Q: What chemical problem does this site on bacterial acylphosphatase pose for a nanobody?

Target: MDLKVRKHIYFYGRVQGVGFRYYAVQKAGQLGLAGWVRNRYDGSVEMEVEGAETDIDQMILFLQNRTYIWIEDMRVKSMSLEGEYGFYEREDE

Starting nanobody: EVQLVESGGGLVQAGGSLRLFCAASGFEVKYYTTAWLRQAPGKRREWVAMINMDGTTYYADSVKDRFTISRDNAKNTVSLQMNSLKPEDTAIYFCAATISIIDINNPEFRHWGQGTQVTVSS

Predicted starting complex, target first:
Amino acid sequence: MDLKVRKHIYFYGRVQGVGFRYYAVQKAGQLGLAGWVRNRYDGSVEMEVEGAETDIDQMILFLQNRTYIWIEDMRVKSMSLEGEYGFYEREDE
Amino acid sequence: EVQLVESGGGLVQAGGSLRLFCAASGFEVKYYTTAWLRQAPGKRREWVAMINMDGTTYYADSVKDRFTISRDNAKNTVSLQMNSLKPEDTAIYFCAATISIIDINNPEFRHWGQGTQVTVSS
Repeated sequence: MDLKVRKHIYFYGRVQGVGFRYYAVQKAGQLGLAGWVRNRYDGSVEMEVEGAETDIDQMILFLQNRTYIWIEDMRVKSMSLEGEYGFYEREDE
Repeated sequence: EVQLVESGGGLVQAGGSLRLFCAASGFEVKYYTTAWLRQAPGKRREWVAMINMDGTTYYADSVKDRFTISRDNAKNTVSLQMNSLKPEDTAIYFCAATISIIDINNPEFRHWGQGTQVTVSS
């Protein structure tokens, strides 16, 4: 009985224009995670992601290991579940 | 607010053991490479142990088989078990964290603690 969590995450570094959102959607779909990802005007990538915490961790590790993605830092906040399905790109900030 | 706070330092006799703790707040330590570094008087600061996100550990040759780094994600802490201590281990020990390391030989860390003193007497 793995509990679901939902996290709001900001990724900082070389994270735009490097396939980040594409890889996030692909991996989240593979793992059955729900939520969304978008670019922000300050150059960061913003994400909300919901699912088993171990699956969220695997998605983050996957993104960290992409050749052109360079994550310098992250800000992670816990939030309430929304119970949604699917993971998609959201309109940029 | 991002903080790293070291504790557990002190005075110990050669051959003894000490355990250092690094408490993280403002970020989840499991997503970072966390390292212990030390600086002895008159010497450059050097890394001694690291643990990355997937749990892989690395040790400097000078401490290999005597020191063990570990991470407790539930407590959001990283620790360093130091056994068979030598006077040469006397230093200020720092906890530091970063997500990515470009050069393992000259690692750069984004977040730093203030340090804790370890003194090993003969």

A: The site spans a helix, strands and a loop, mixing hydrophobic side chains with charged, mostly acidic ones. A binder has to cover the greasy parts while giving buried polar groups partners to replace water. All structures and binding effects here are computed estimates that experiments would have to confirm. Numbering is sequential along each chain, not by an antibody scheme.

Q: Is I101W, in the binder's CDR3, a good or bad idea for binding?

A: A bad idea; predicted binding drops. I101 only grazes target W70, and the variant has no reliable pose, so the contacts leave the loss unexplained.

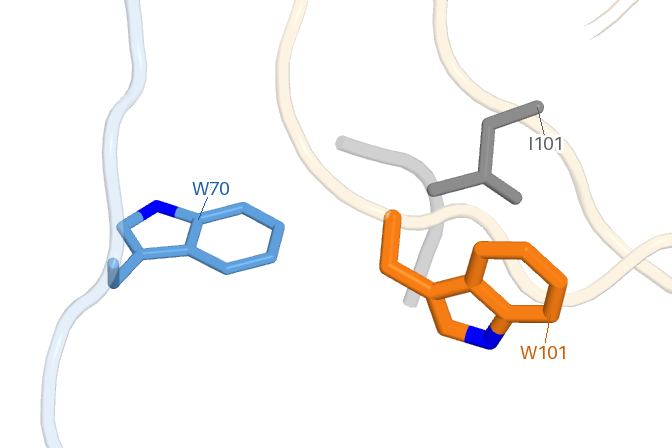
I101W is overlaid on the earlier pose near target W70, with the old side chain gray, the new one orange and the target residue blue. Dashes in these pictures mark polar contacts in a single prediction; the text goes by what most predictions agree on, which may be fewer bonds.

Q: Would ordering R110S, also in CDR3, give me a better binder?

A: No, a worse one is predicted. R110 rests against target D73 and forms a salt bridge with it. Serine's placement is uncertain, but it lacks the charge and reach for that pairing.

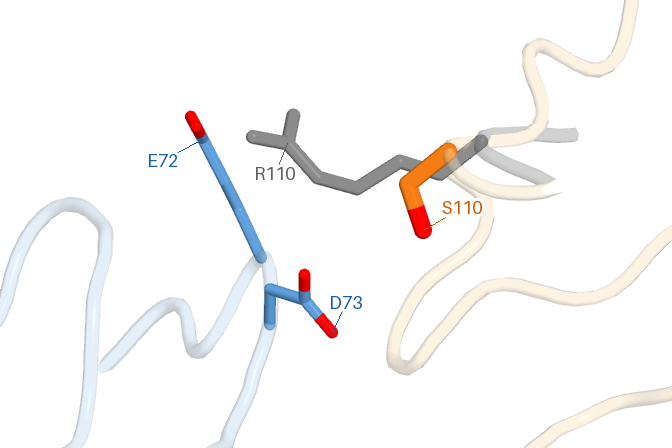
R110S is shown with target E72 and D73.

Q: My colleague thinks I102D in CDR3 weakens binding. Is that true?

A: No, predicted binding is stronger, and I102D joins the baseline. Both side chains lie against target W70, so the contacts offer no clear reason. Aspartate may simply suit a partly exposed position better.

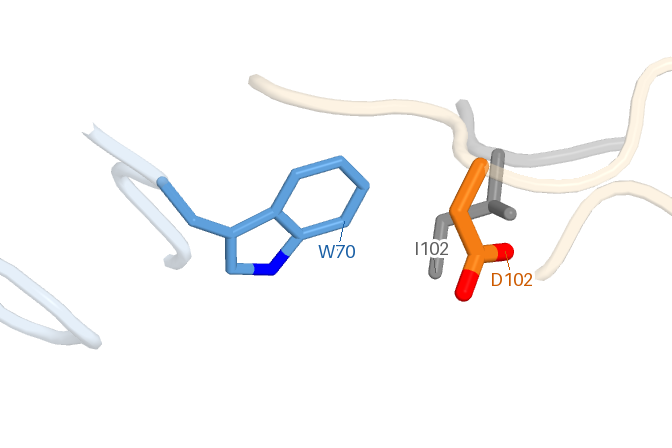
I102D is shown with target W70.

Q: Is S100F in CDR3 a good or bad idea?

A: A bad one; modelled affinity falls sharply. S100 touches target W70 and hydrogen-bonds to the backbone of I71. Phenylalanine keeps the W70 contact but cannot make that bond, probably leaving a backbone group unsatisfied.

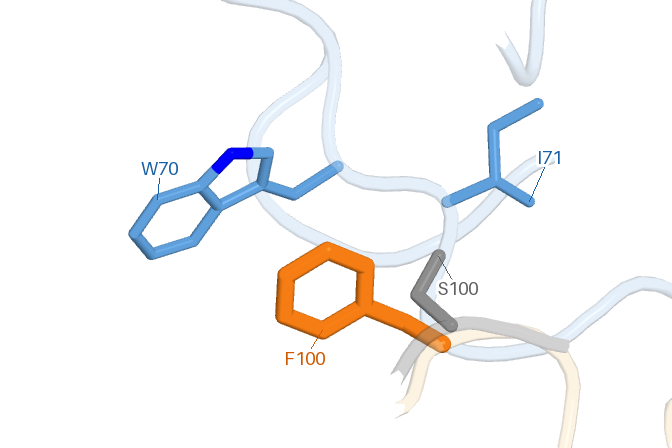
S100F is shown with target W70 and I71.

Q: Would S100I give me a better binder than I have now?

A: No, it is predicted to be worse. Isoleucine meets target W70 and E72, but the I71 bond disappears, as does one from the binder's I99 backbone to target Q64. Extra packing apparently cannot repay those bonds.

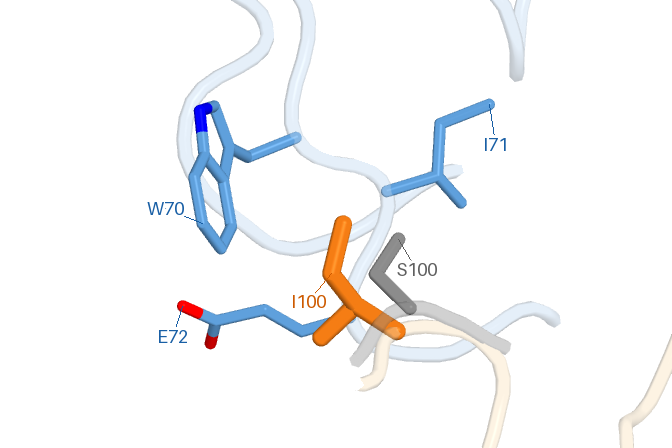
S100I is shown with target W70, I71 and E72.

Q: Is my colleague right that V29A, in CDR1, binds more poorly than the baseline?

A: No, computed binding improves, and V29A is carried forward with I102D. Neither residue keeps steady contact with the target, so any explanation is indirect. Perhaps the smaller side chain helps CDR1 settle.

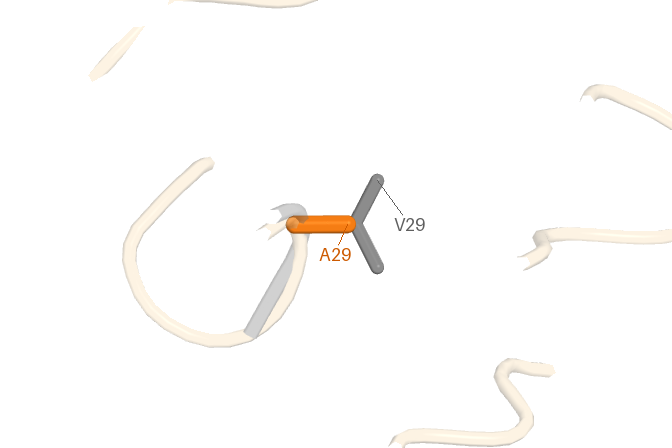
V29A is shown with no target residue close enough to draw.

Q: What about M53P in CDR2, good idea or bad?

A: Bad; predicted binding drops. In the baseline, binder M53 lies along the target helix at D57, I60 and L61. Proline only skims L61 and Q64, and seems too short to cover that patch.

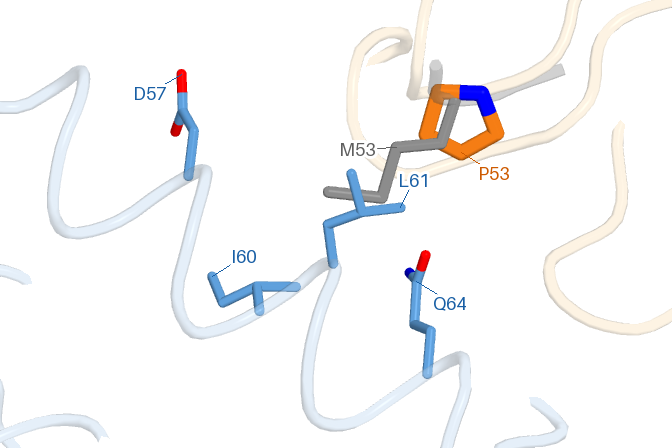
M53P is shown with target D57, I60, L61 and Q64.

Q: Would ordering Y31R in CDR1 improve on the baseline?

A: No, a far worse binder is expected. Y31 hydrogen-bonds to target K7 and D57 while nestling against D57, I60, M74 and V76. The arginine variant has no dependable pose, plausibly because a charge fits poorly where the ring sits.

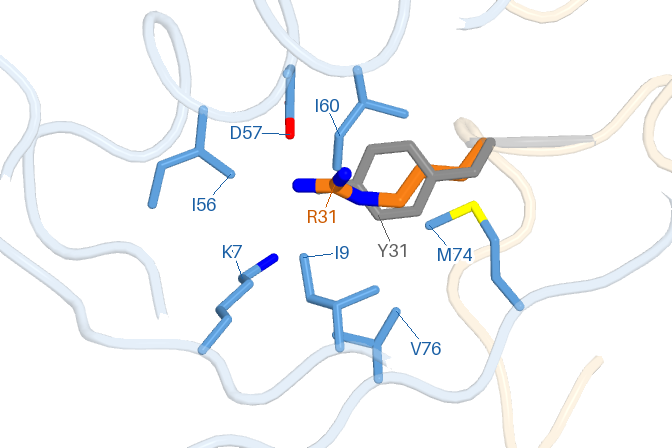
Y31R is overlaid on the earlier pose among target residues including K7, D57, I60, M74 and V76.

Q: Does R110Y weaken binding, as my colleague suspects?

A: Yes, and the predicted loss is large. In the current baseline, R110 forms salt bridges with both target E72 and D73, whereas tyrosine merely brushes E72. Together with R110S, this suggests the acidic pair wants a positive partner.

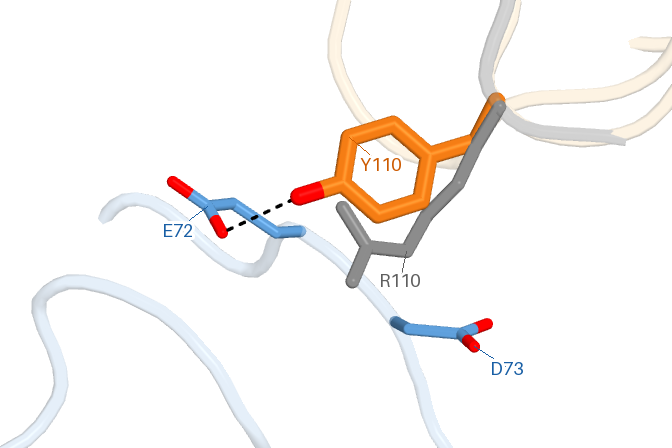
R110Y is shown with target E72 and D73.

Q: Is M53R a good or bad move?

A: A bad move; computed affinity falls steeply. Arginine touches and hydrogen-bonds to target Q64 but gives up methionine's contacts with D57, I60 and L61. Binder D54 also loses its hold on target L61, so the cost may come from uncovering the helix.

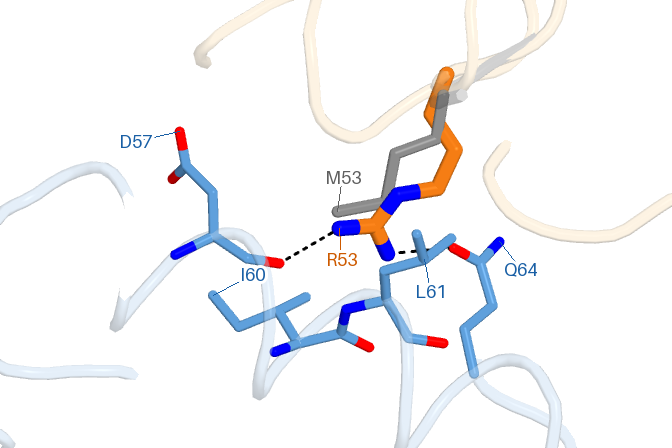
M53R is shown with target D57, I60, L61 and Q64.

Q: Would Y32F in CDR1 get me a better binder?

A: No, a weaker one is predicted. Y32 hydrogen-bonds to target D73 and the backbone of M74, and phenylalanine hardly reaches either. A new contact between binder V2 and target R75 apparently fails to make up for the missing hydroxyl.

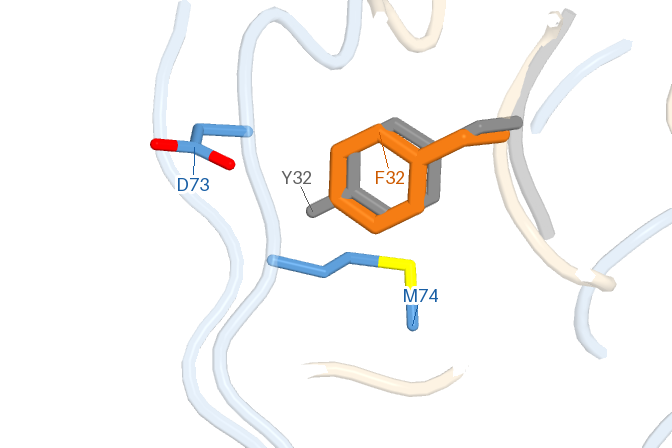
Y32F is shown with target D73 and M74.

Q: My colleague expects poorer binding from E28D in CDR1. Do the predictions agree?

A: They do; modelled binding weakens. E28 forms a salt bridge with target K7, despite sitting near the like charge of target E53. The shorter aspartate scarcely meets K7, and binder Y31 loses its bond to that lysine too. Reach appears to matter alongside charge.

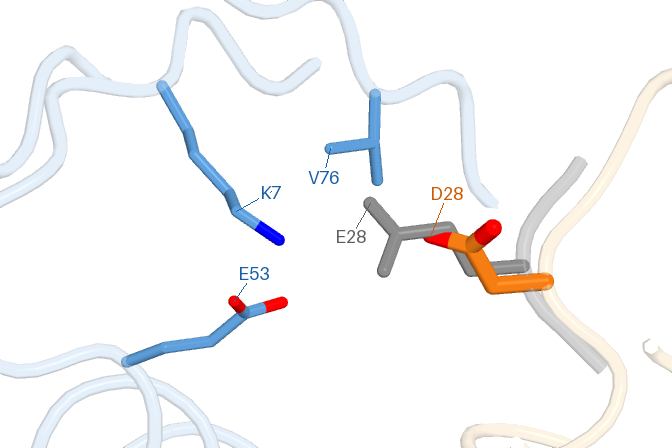
E28D is shown with target K7, E53 and V76.

Q: Is Y32R good or bad for binding?

A: Bad; predicted binding drops a long way. Arginine could in principle pair with target D73, but no trustworthy pose emerges. As with Y32F, the likely cost is losing tyrosine's well-placed bonds to D73 and the M74 backbone.

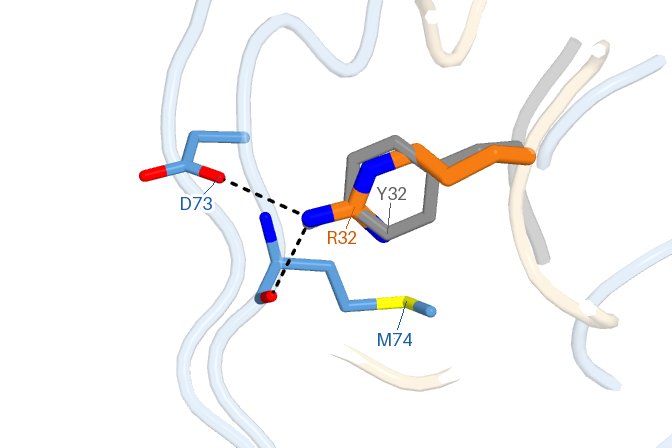
Y32R is shown with target D73 and M74.

Q: Would I get a better binder by ordering I101P?

A: No, a much worse one is predicted. Isoleucine's light touch on target W70 disappears, which seems too little to explain the loss. Proline restricts the backbone and may distort CDR3.

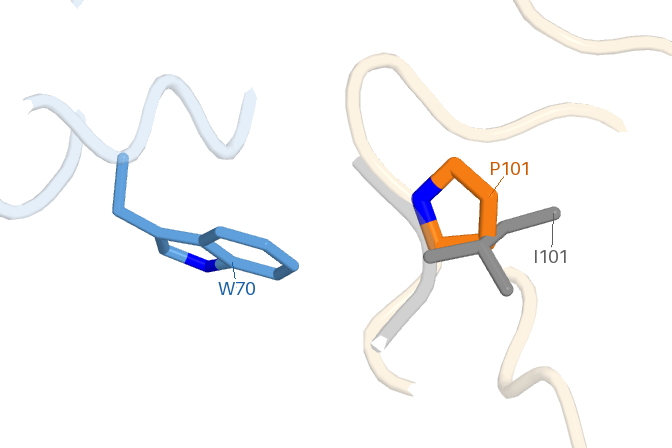
I101P is shown with target W70.

Q: Is it true, as my colleague thinks, that S100Q binds more poorly?

A: No, it is predicted to bind more strongly, and S100Q joins V29A+I102D in the baseline. Glutamine keeps serine's contact with target W70 and its bond to the I71 backbone. It also leans on target Q64 and bonds to its backbone, so a longer polar side chain seems to bridge loop and helix.

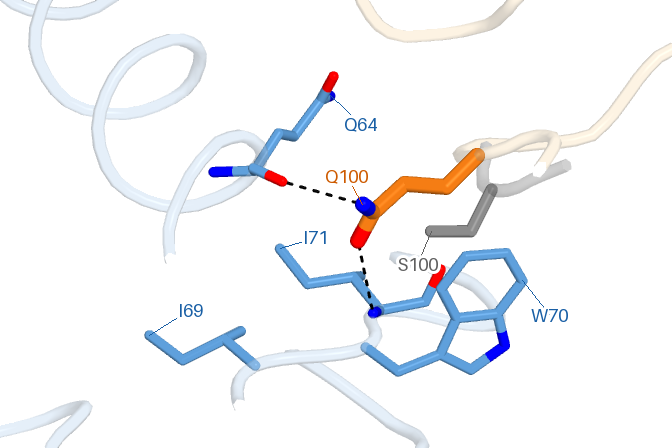
S100Q is shown with target Q64, I69, W70 and I71.

Q: And M53Q, good idea or bad?

A: Neither, really. Predicted binding holds about steady, and the baseline keeps M53. Glutamine trades methionine's helix contacts for packing and a hydrogen bond at target Q64, while binder I99 loses contact with target E72 and binder Q100 stops resting on Q64. Arginine makes a similar trade and fares far worse, so its charge or bulk may be the difference.

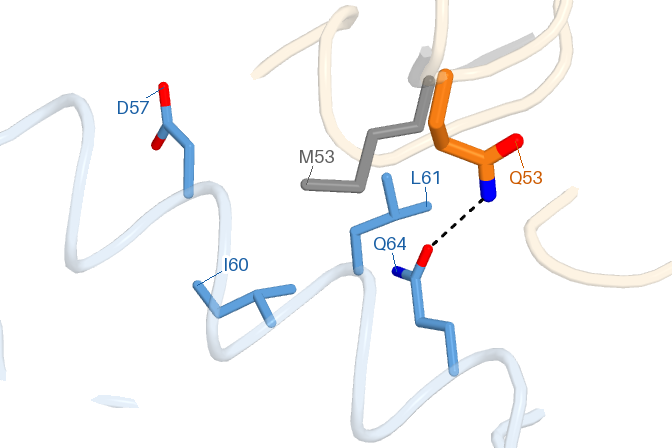
M53Q is shown with target D57, I60, L61 and Q64.

Q: Would ordering Y31K give me a stronger binder?

A: No, a far weaker one is expected. Lysine cannot be placed with confidence. Like arginine, it lacks the ring that covers target I60, M74 and V76, and it could bring positive charge close to target K7.

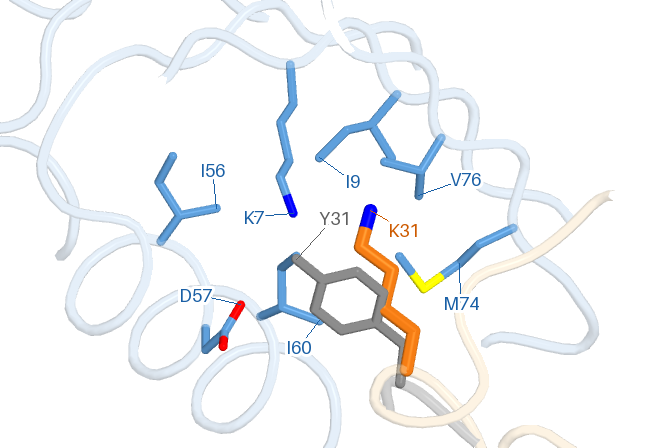
Y31K is overlaid on the earlier pose among target residues including K7, D57, I60, M74 and V76.

Q: My colleague thinks the CDR3 mutation I99L lowers affinity. Is that so?

A: Yes, computed affinity is much lower. I99 fits against target Q64 and the stretch from I71 to M74. Leucine keeps that stretch but misses Q64, and binder Q100 loses both its Q64 packing and its I71 backbone bond. Although binder Y32 gains packing on target D73, moving the side chain's branch point appears to disturb CDR3's fit.

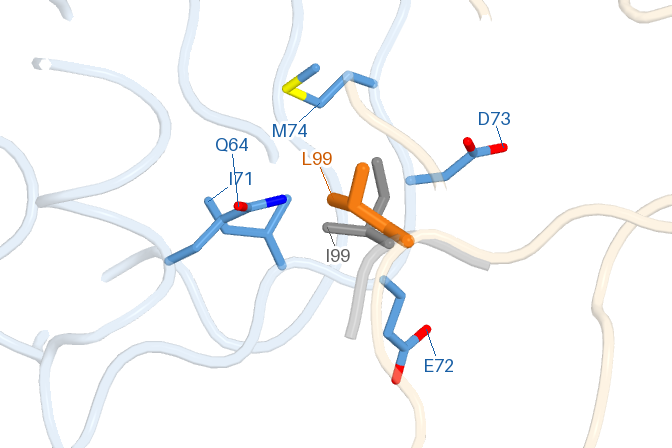
I99L is shown with target Q64, I71, E72, D73 and M74.

Q: Which variant ranks best overall?

A: V29A+S100Q+I102D, which is predicted to bind far better than the start and has a confidently modelled interface.

Its sequence is: EVQLVESGGGLVQAGGSLRLFCAASGFEAKYYTTAWLRQAPGKRREWVAMINMDGTTYYADSVKDRFTISRDNAKNTVSLQMNSLKPEDTAIYFCAATIQIDDINNPEFRHWGQGTQVTVSS

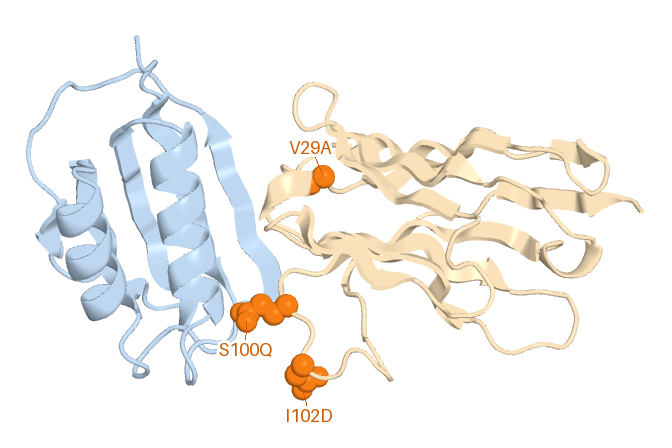
The final complex shows the target in pale blue and the binder in pale orange, with the side chains of V29A+S100Q+I102D as orange spheres.

Q: So what does this target want from a binder?

A: In CDR1, the predictions favor tyrosine at 31, covering the hydrophobic patch while bonding to target K7 and D57, and tyrosine at 32, bonding to D73 and the M74 backbone. Glutamate at 28 has the length to reach K7. In CDR3, they favor isoleucine's shape at 99, glutamine at 100 for bonds to the target backbone, and arginine at 110 against target E72 and D73. Binder position 53 accepts methionine or glutamine, both flexible and neutral. Alanine at 29 and aspartate at 102 are preferred for less evident reasons.

The predictions argue against positive side chains at binder positions 31, 32 and 53, even on this acidic surface. They also disfavor hydrophobic replacements at 100, proline at 53 or 101, tryptophan at 101 and losing the charge at 110. Even conservative mutations at 28, 32 and 99 cost predicted affinity, which suggests that this site is sensitive to exact length, bonding groups and shape.